# Mutating an antibody against spore coat protein Z

The surface this antibody covered on spore coat protein Z, from Bacillaceae, combined the flexible-looking start of the target chain with short strands and their neighbouring loops. It offered hydrophobic side chains, charged groups and exposed backbone. Every structure and binding effect described here was computed from modelled interfaces, and none was measured.

Target sequence: MSLFNECGKASNHSDNHCNSCICNMLRKLTAGRIVDIILSGEDFTNLVFTCFDSKTCCATFLDETSTFIADCNKIEAIRLVNG

Starting antibody Fv: VH: EVQLVESGGGLIQPGGSLRLSCVVSGFTVSPQLMSWIRQAPGKGLEWVSVIYNERNIYYADSVKGRFTISRDSSQNTLYLQMNSLRAEDTAVYYCARINPAFDAWGQGTLVTVSS VL: DIQMTQSPSPLSASVGDRVTITCQASQDVDDALNWYQQKPGKAPKLLIHDASTLHAGVPSRFSGSGSGTDFTFTISSLQPEDIATYYCQQFYGPPVTFGGGTKVEIK

Antibody residues carry H: or L: for the heavy or light chain, and target residues have no prefix. Numbering is sequential along each chain. A script chose the mutations, and each candidate was compared with the template, the best design up to that point.

## L:F91L and L:Y92S

Carrying L:F91L and L:Y92S, the antibody was predicted to attach less firmly. In CDR-L3, L:F91 had rested against F4, while L:Y92 lay against N5 and shared a backbone hydrogen bond with it. The candidate had no reliable pose, so its contacts were unknown. Removing two neighbouring rings may have left the target's N-terminal segment poorly supported.

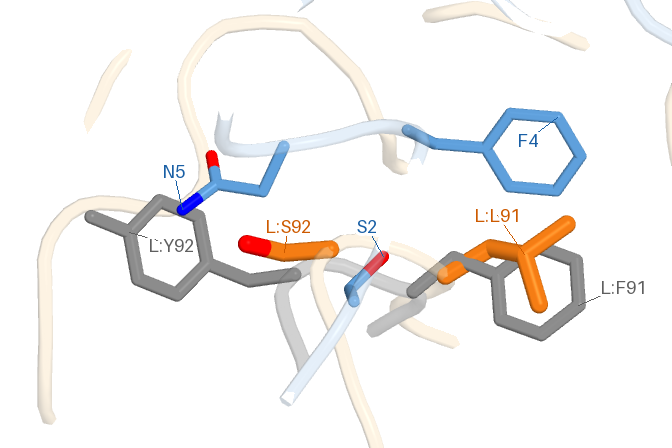
L:F91L and L:Y92S near S2, F4 and N5, with old side chains in gray, new ones in orange and target residues in blue. Only one of the repeated predictions is pictured each time, with dashes for its possible hydrogen bonds; some don't hold up in repeat predictions, and the text doesn't count them.

## H:P31Y and L:G93I

The model suggested that H:P31Y with L:G93I hindered recognition, and no convincing complex emerged. H:P31 in CDR-H1 had nestled against I34, N46 and V48, whereas L:G93 only grazed F4. Proline restrains a loop and glycine permits unusual turns, so either replacement could have altered the backbone as well as adding bulk.

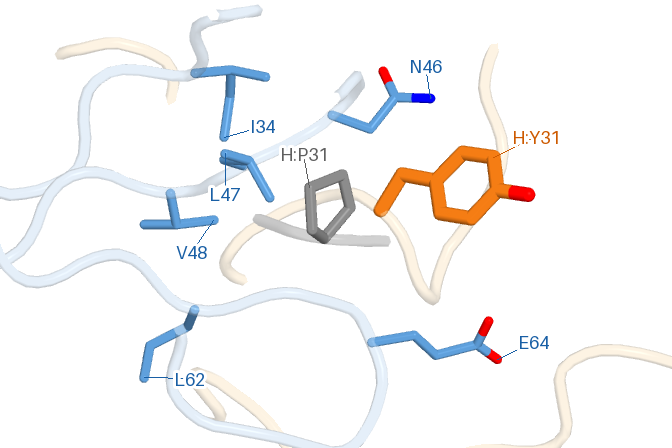
H:P31Y beside I34, N46, V48 and E64.

## H:L33E and L:Y92V

With H:L33E and L:Y92V, predicted affinity declined from that of the template. The model could not settle on a binding mode. H:L33 had lain against V48, a nonpolar neighbour that would poorly compensate a buried glutamate. Valine also removed the L:Y92 ring beside N5, so the cause remained ambiguous.

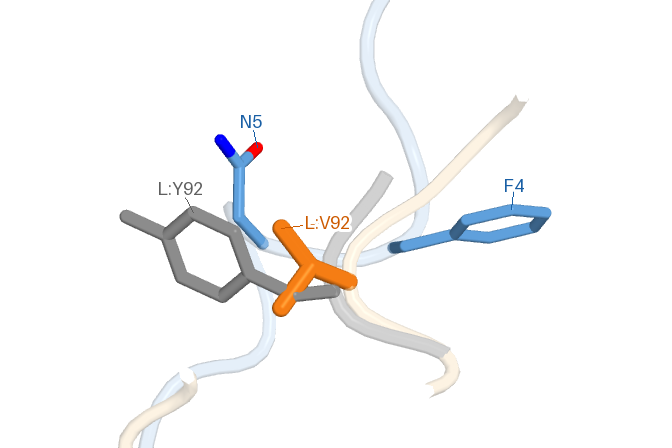
L:Y92V near F4 and N5, overlaid on the earlier design's pose.

## H:Y52W and H:Y58F

The H:Y52W and H:Y58F pair was an affinity-reducing change in the model, and left the pose uncertain. In CDR-H2, H:Y52 had fitted against L3, F4 and L62, while H:Y58 just brushed M1. Tryptophan may have crowded that hydrophobic cluster, although the lost hydroxyl at H:58 could also have mattered.

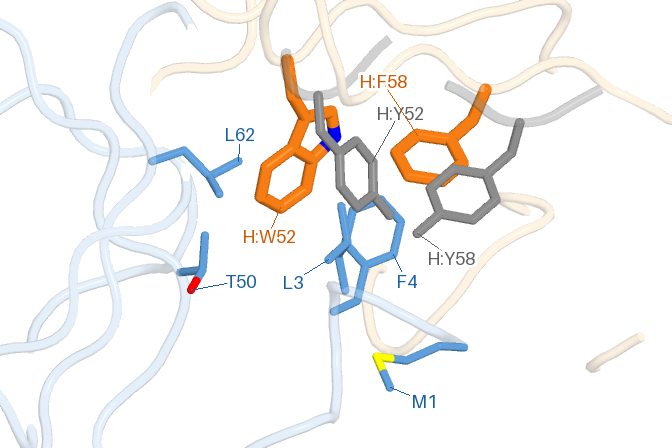
H:Y52W and H:Y58F near M1, L3, F4 and L62.

## H:N99L and L:F91D

Carrying H:N99L and L:F91D, the antibody was expected to attach more firmly. H:N99 in CDR-H3 had only skimmed T30 through R33, but leucine settled against G32 and R33. Glycine leaves a strand's surface open and arginine has a nonpolar stem, which plausibly suited leucine. L:D91 contacted M1, whereas the phenylalanine had met F4.

Elsewhere, H:Y58 gained contact with F4, H:I98 with M1 and L:D30 with K9, while H:E54 lost a hydrogen bond to E64 and its contact with T65. Neither mutation could take sole credit, and both entered the template.

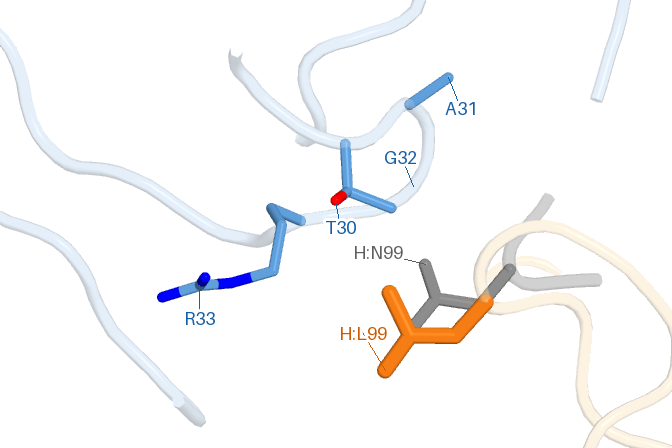
H:N99L beside T30, A31, G32 and R33.

## H:S30Y and H:Y52L

The model suggested that H:S30Y with H:Y52L enhanced recognition. H:S30 had hydrogen-bonded to E64, and tyrosine leaned against that residue instead. H:L52 kept the contact with F4 but gave up those with L3 and L62. H:N53 gained packing against T65, while H:R55 lost its hydrogen bond to the T65 backbone.

Leucine may have fitted the hydrophobic patch more comfortably, though the contacts alone did not explain the gain. Both mutations were carried forward.

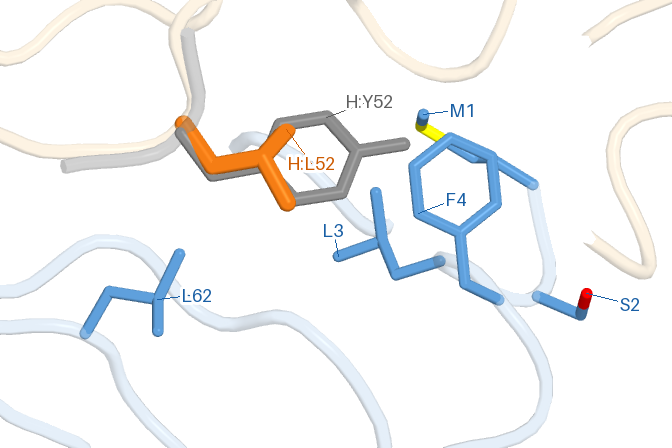
H:Y52L near L3, F4 and L62.

## H:N53D and H:L99N

With H:N53D and H:L99N, predicted affinity fell far below that of the template. No dependable pose remained. H:N53 had hydrogen-bonded to the backbone of D63 and S66. Aspartate lacks asparagine's side-chain hydrogen donor and would bring negative charge to an acidic loop. The reversion at H:99 also removed the leucine that had covered G32 and R33.

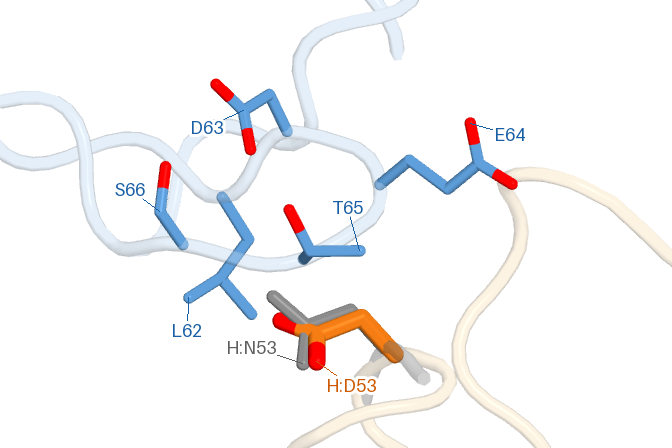
H:N53D against the loop from L62 to S66, overlaid on the earlier design's pose.

## H:P100F and L:D50V

The H:P100F and L:D50V pair was computed to be strongly affinity-reducing, with no trustworthy placement on the target. H:P100 had sat against T30 and A31, where phenylalanine may have been too large. L:D50 in CDR-L2 had hydrogen-bonded to the M1 backbone, which a valine side chain cannot do.

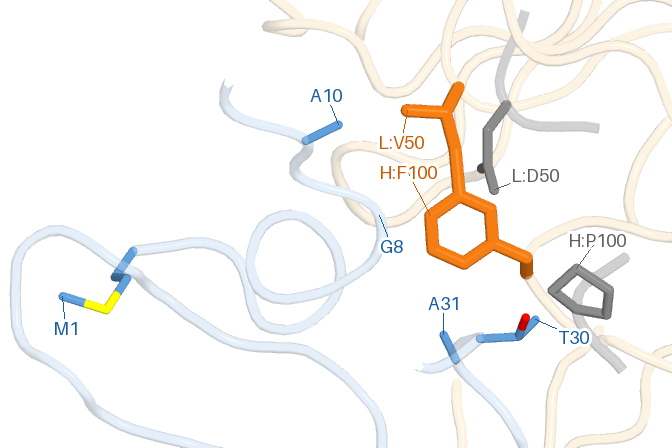
H:P100F and L:D50V near M1, T30 and A31.

## H:P31R and H:R55K

Carrying H:P31R and H:R55K, the antibody was predicted to hold the target less firmly. H:R31 kept contact with I34 and N46, reached D63, hydrogen-bonded to the N46 backbone and formed a salt bridge with E64, but left V48. H:K55 touched T65 as arginine had. H:L99 gained T30, while H:Y30 lost E64.

The new polar bonds looked attractive, but may not have repaid the loss of proline's rigidity and compact fit. The template stayed unchanged.

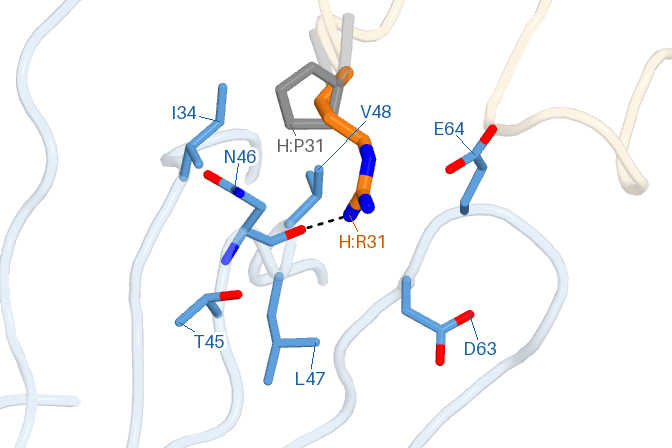
H:P31R among I34, N46, V48, D63 and E64.

## H:L52V and L:G93V

The model suggested that H:L52V with L:G93V severely hindered recognition, and it found no credible pose. H:L52 had pressed against F4, which the shorter valine might not reach. L:G93 had lightly touched the same ring, and this second branched replacement for it again raised the possibility that CDR-L3 needed glycine there.

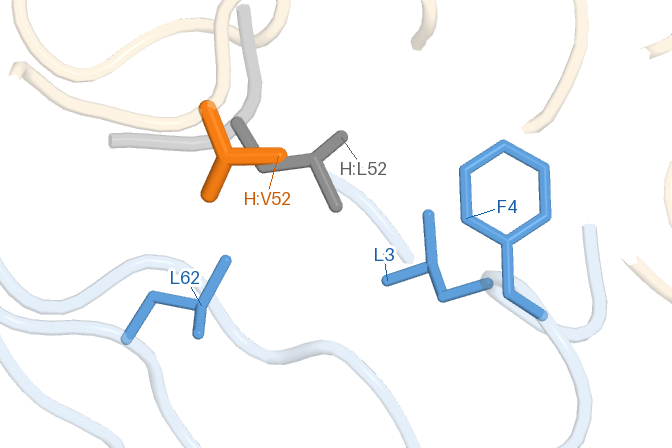
H:L52V near L3, F4 and L62, overlaid on the earlier design's pose.

## H:N53D and H:P100G

With H:N53D and H:P100G, expected affinity dropped steeply from that of the template. The binding mode was unresolved. Aspartate again replaced the amide that had bonded to D63 and S66, this time with H:L99 intact. Glycine also removed the proline ring lying against T30 and A31, and may have loosened CDR-H3.

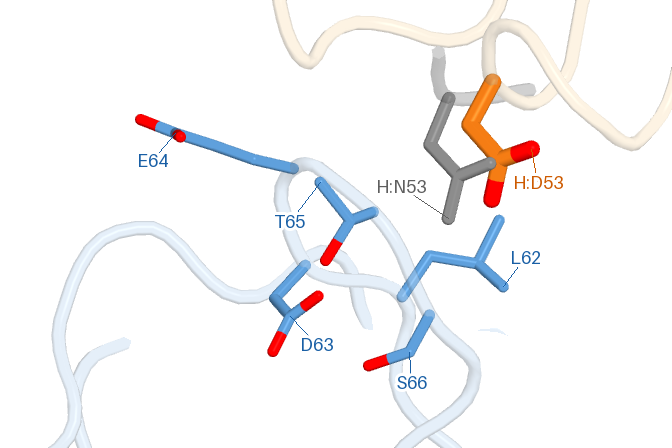
H:N53D beside D63, E64, T65 and S66.

## H:L52F and H:Y58M

The H:L52F and H:Y58M pair was strongly affinity-reducing in the model, which could not place the antibody with confidence. Both original residues had contacted F4. The replacements were hydrophobic, so shape may have mattered more than oiliness. Since tyrosine had supported a pose at H:52, ring size alone was an unlikely explanation.

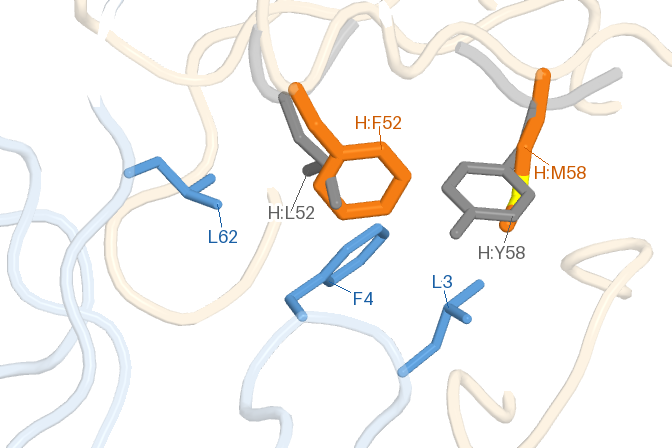
H:L52F and H:Y58M around L3, F4 and L62.

## H:P31K and H:P100G

Carrying H:P31K and H:P100G, the antibody was expected to attach less firmly. H:K31 retained V48, reached D63 and E64 and hydrogen-bonded to the N46 backbone, but lost I34. H:G100 traded packing on T30 and A31 for a backbone hydrogen bond with A31. H:L33 gained G32, and H:N53 exchanged T65 for L62.

Losing two prolines may have made the loops costlier to order, and neither mutation was kept. Because a pose survived with H:G100, H:N53D became the likelier cause of their earlier joint collapse.

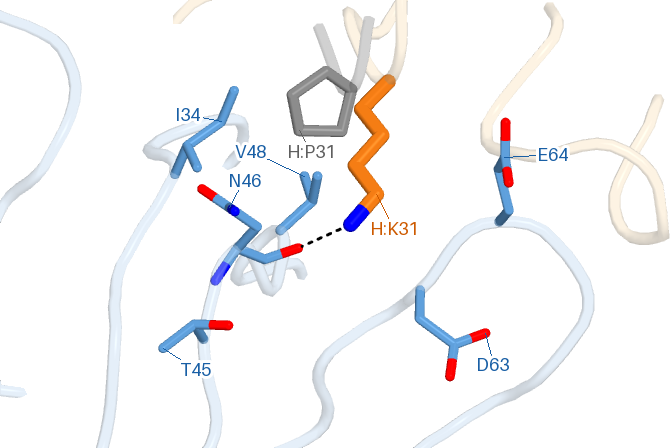
H:P31K among I34, N46, V48, D63 and E64.

## H:N56F and L:D30N

The model suggested that H:N56F with L:D30N enhanced recognition. H:N56 in CDR-H2 had scarcely reached L62 and T67, whereas phenylalanine lay against L62 and S66. In CDR-L1, residue L:30 only grazed K9 before and after. L:Y92 gained contact with E6, and H:Y30 lost E64.

Covering the nonpolar L62 with a ring was a plausible source of the gain, although no candidate isolated it. Both mutations joined the template.

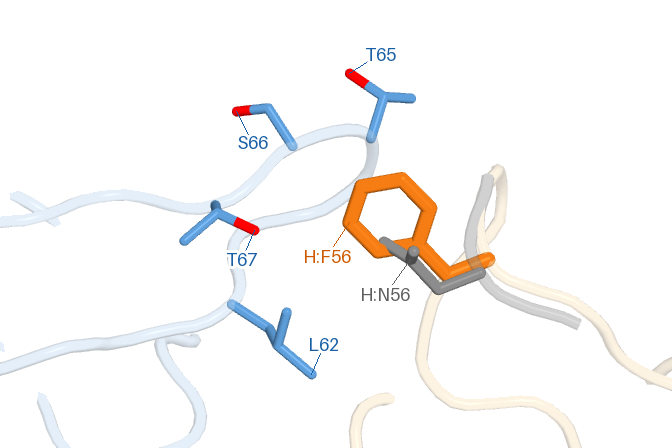
H:N56F beside L62, T65, S66 and T67.

## H:Y58Q and H:R97K

With H:Y58Q and H:R97K, predicted affinity declined sharply from that of the template, and no clear pose was found. Glutamine removed the aromatic surface that H:Y58 had presented to F4. H:R97 had made no lasting target contact, but sat at the base of CDR-H3 and may have supported that loop.

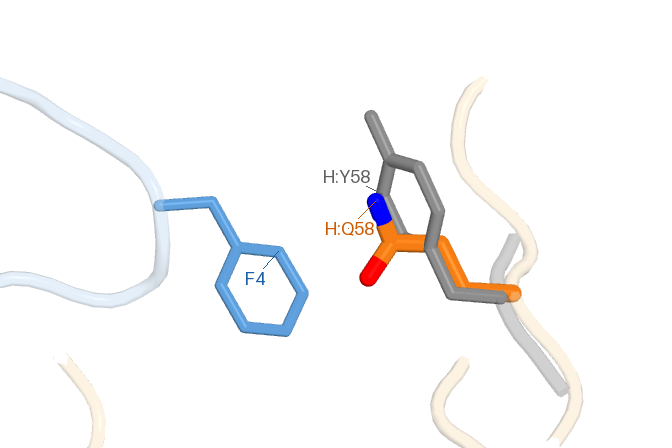
H:Y58Q near F4, overlaid on the earlier design's pose.

## H:N53T and L:P94Y

The H:N53T and L:P94Y pair was predicted to reduce affinity greatly, leaving the complex ill-defined. Threonine is shorter than asparagine and probably could not reproduce its bonds to D63 and S66. L:P94 had rested on F4, and tyrosine could have crowded that ring or reshaped CDR-L3.

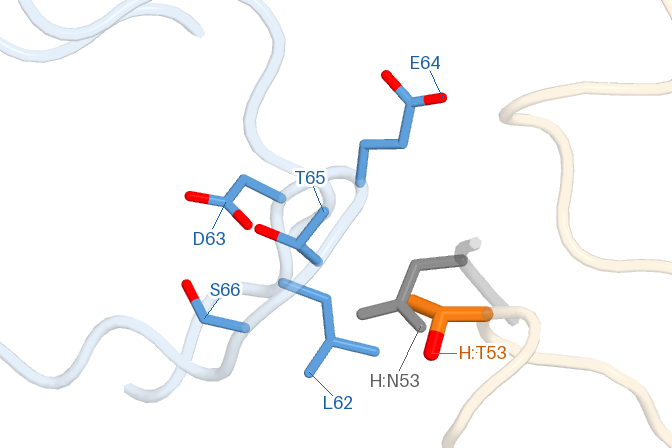
H:N53T against the loop from L62 to S66.

## H:N53Q and H:Y58W

Carrying H:N53Q and H:Y58W, the antibody was predicted to attach far less firmly. It again lacked a reliable pose. Glutamine kept the amide, but its extra carbon may have pushed that group out of register with D63 and S66. Tryptophan meanwhile enlarged the ring that had met F4.

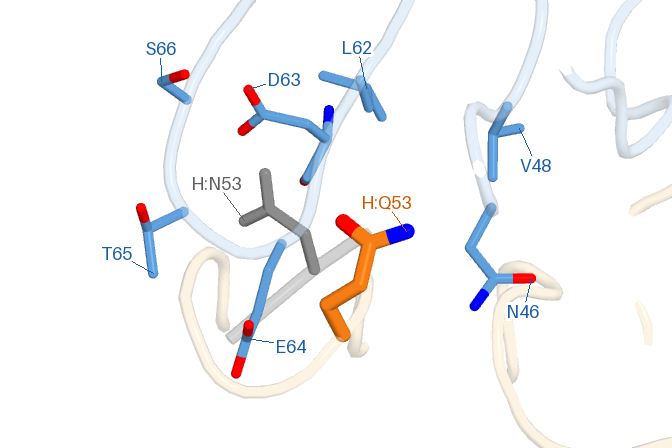
H:N53Q near D63, E64, T65 and S66, overlaid on the earlier design's pose.

## The resulting antibody

The best design carried H:S30Y, H:Y52L, H:N56F, H:N99L, L:D30N and L:F91D. Its predicted binding was far better than that of the starting antibody, and its interface was modelled with confidence.

Final sequence: VH: EVQLVESGGGLIQPGGSLRLSCVVSGFTVYPQLMSWIRQAPGKGLEWVSVILNERFIYYADSVKGRFTISRDSSQNTLYLQMNSLRAEDTAVYYCARILPAFDAWGQGTLVTVSS VL: DIQMTQSPSPLSASVGDRVTITCQASQDVNDALNWYQQKPGKAPKLLIHDASTLHAGVPSRFSGSGSGTDFTFTISSLQPEDIATYYCQQDYGPPVTFGGGTKVEIK

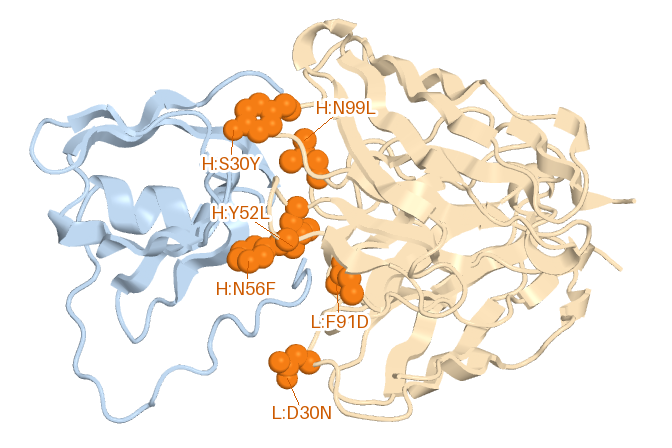
The whole final complex, with the target in pale blue, the antibody in pale orange and side chains differing from the start as orange spheres.

## What the target wants from a binder

The predictions favored a close-fitting hydrophobic cradle for the target's N-terminus. In the final model, H:V50, H:Y58, L:P94 and L:V96 surrounded F4, H:L52 lay against L3, and H:I98 touched M1 and L3. Polar groups secured the same segment: L:D50 bonded to the M1 backbone, L:D91 to the backbone from S2 to F4, and L:Y92 to the F4 backbone and to E6.

At the acidic loop, they favored asparagine at H:53 for the D63 and S66 backbone, the H:E54 backbone paired with E64, and phenylalanine at H:56 over L62. Along the rest of the surface, they favored leucine at H:99 against G32 and R33, a nonpolar H:33 against V48, and compact prolines at H:31 and H:100.

The models argued against replacing H:N53 or H:Y58, even with similar residues, against branched side chains at L:93, and against trading proline at H:31 for a long positive side chain. Because mutations always came in pairs, each of these preferences remained an inference.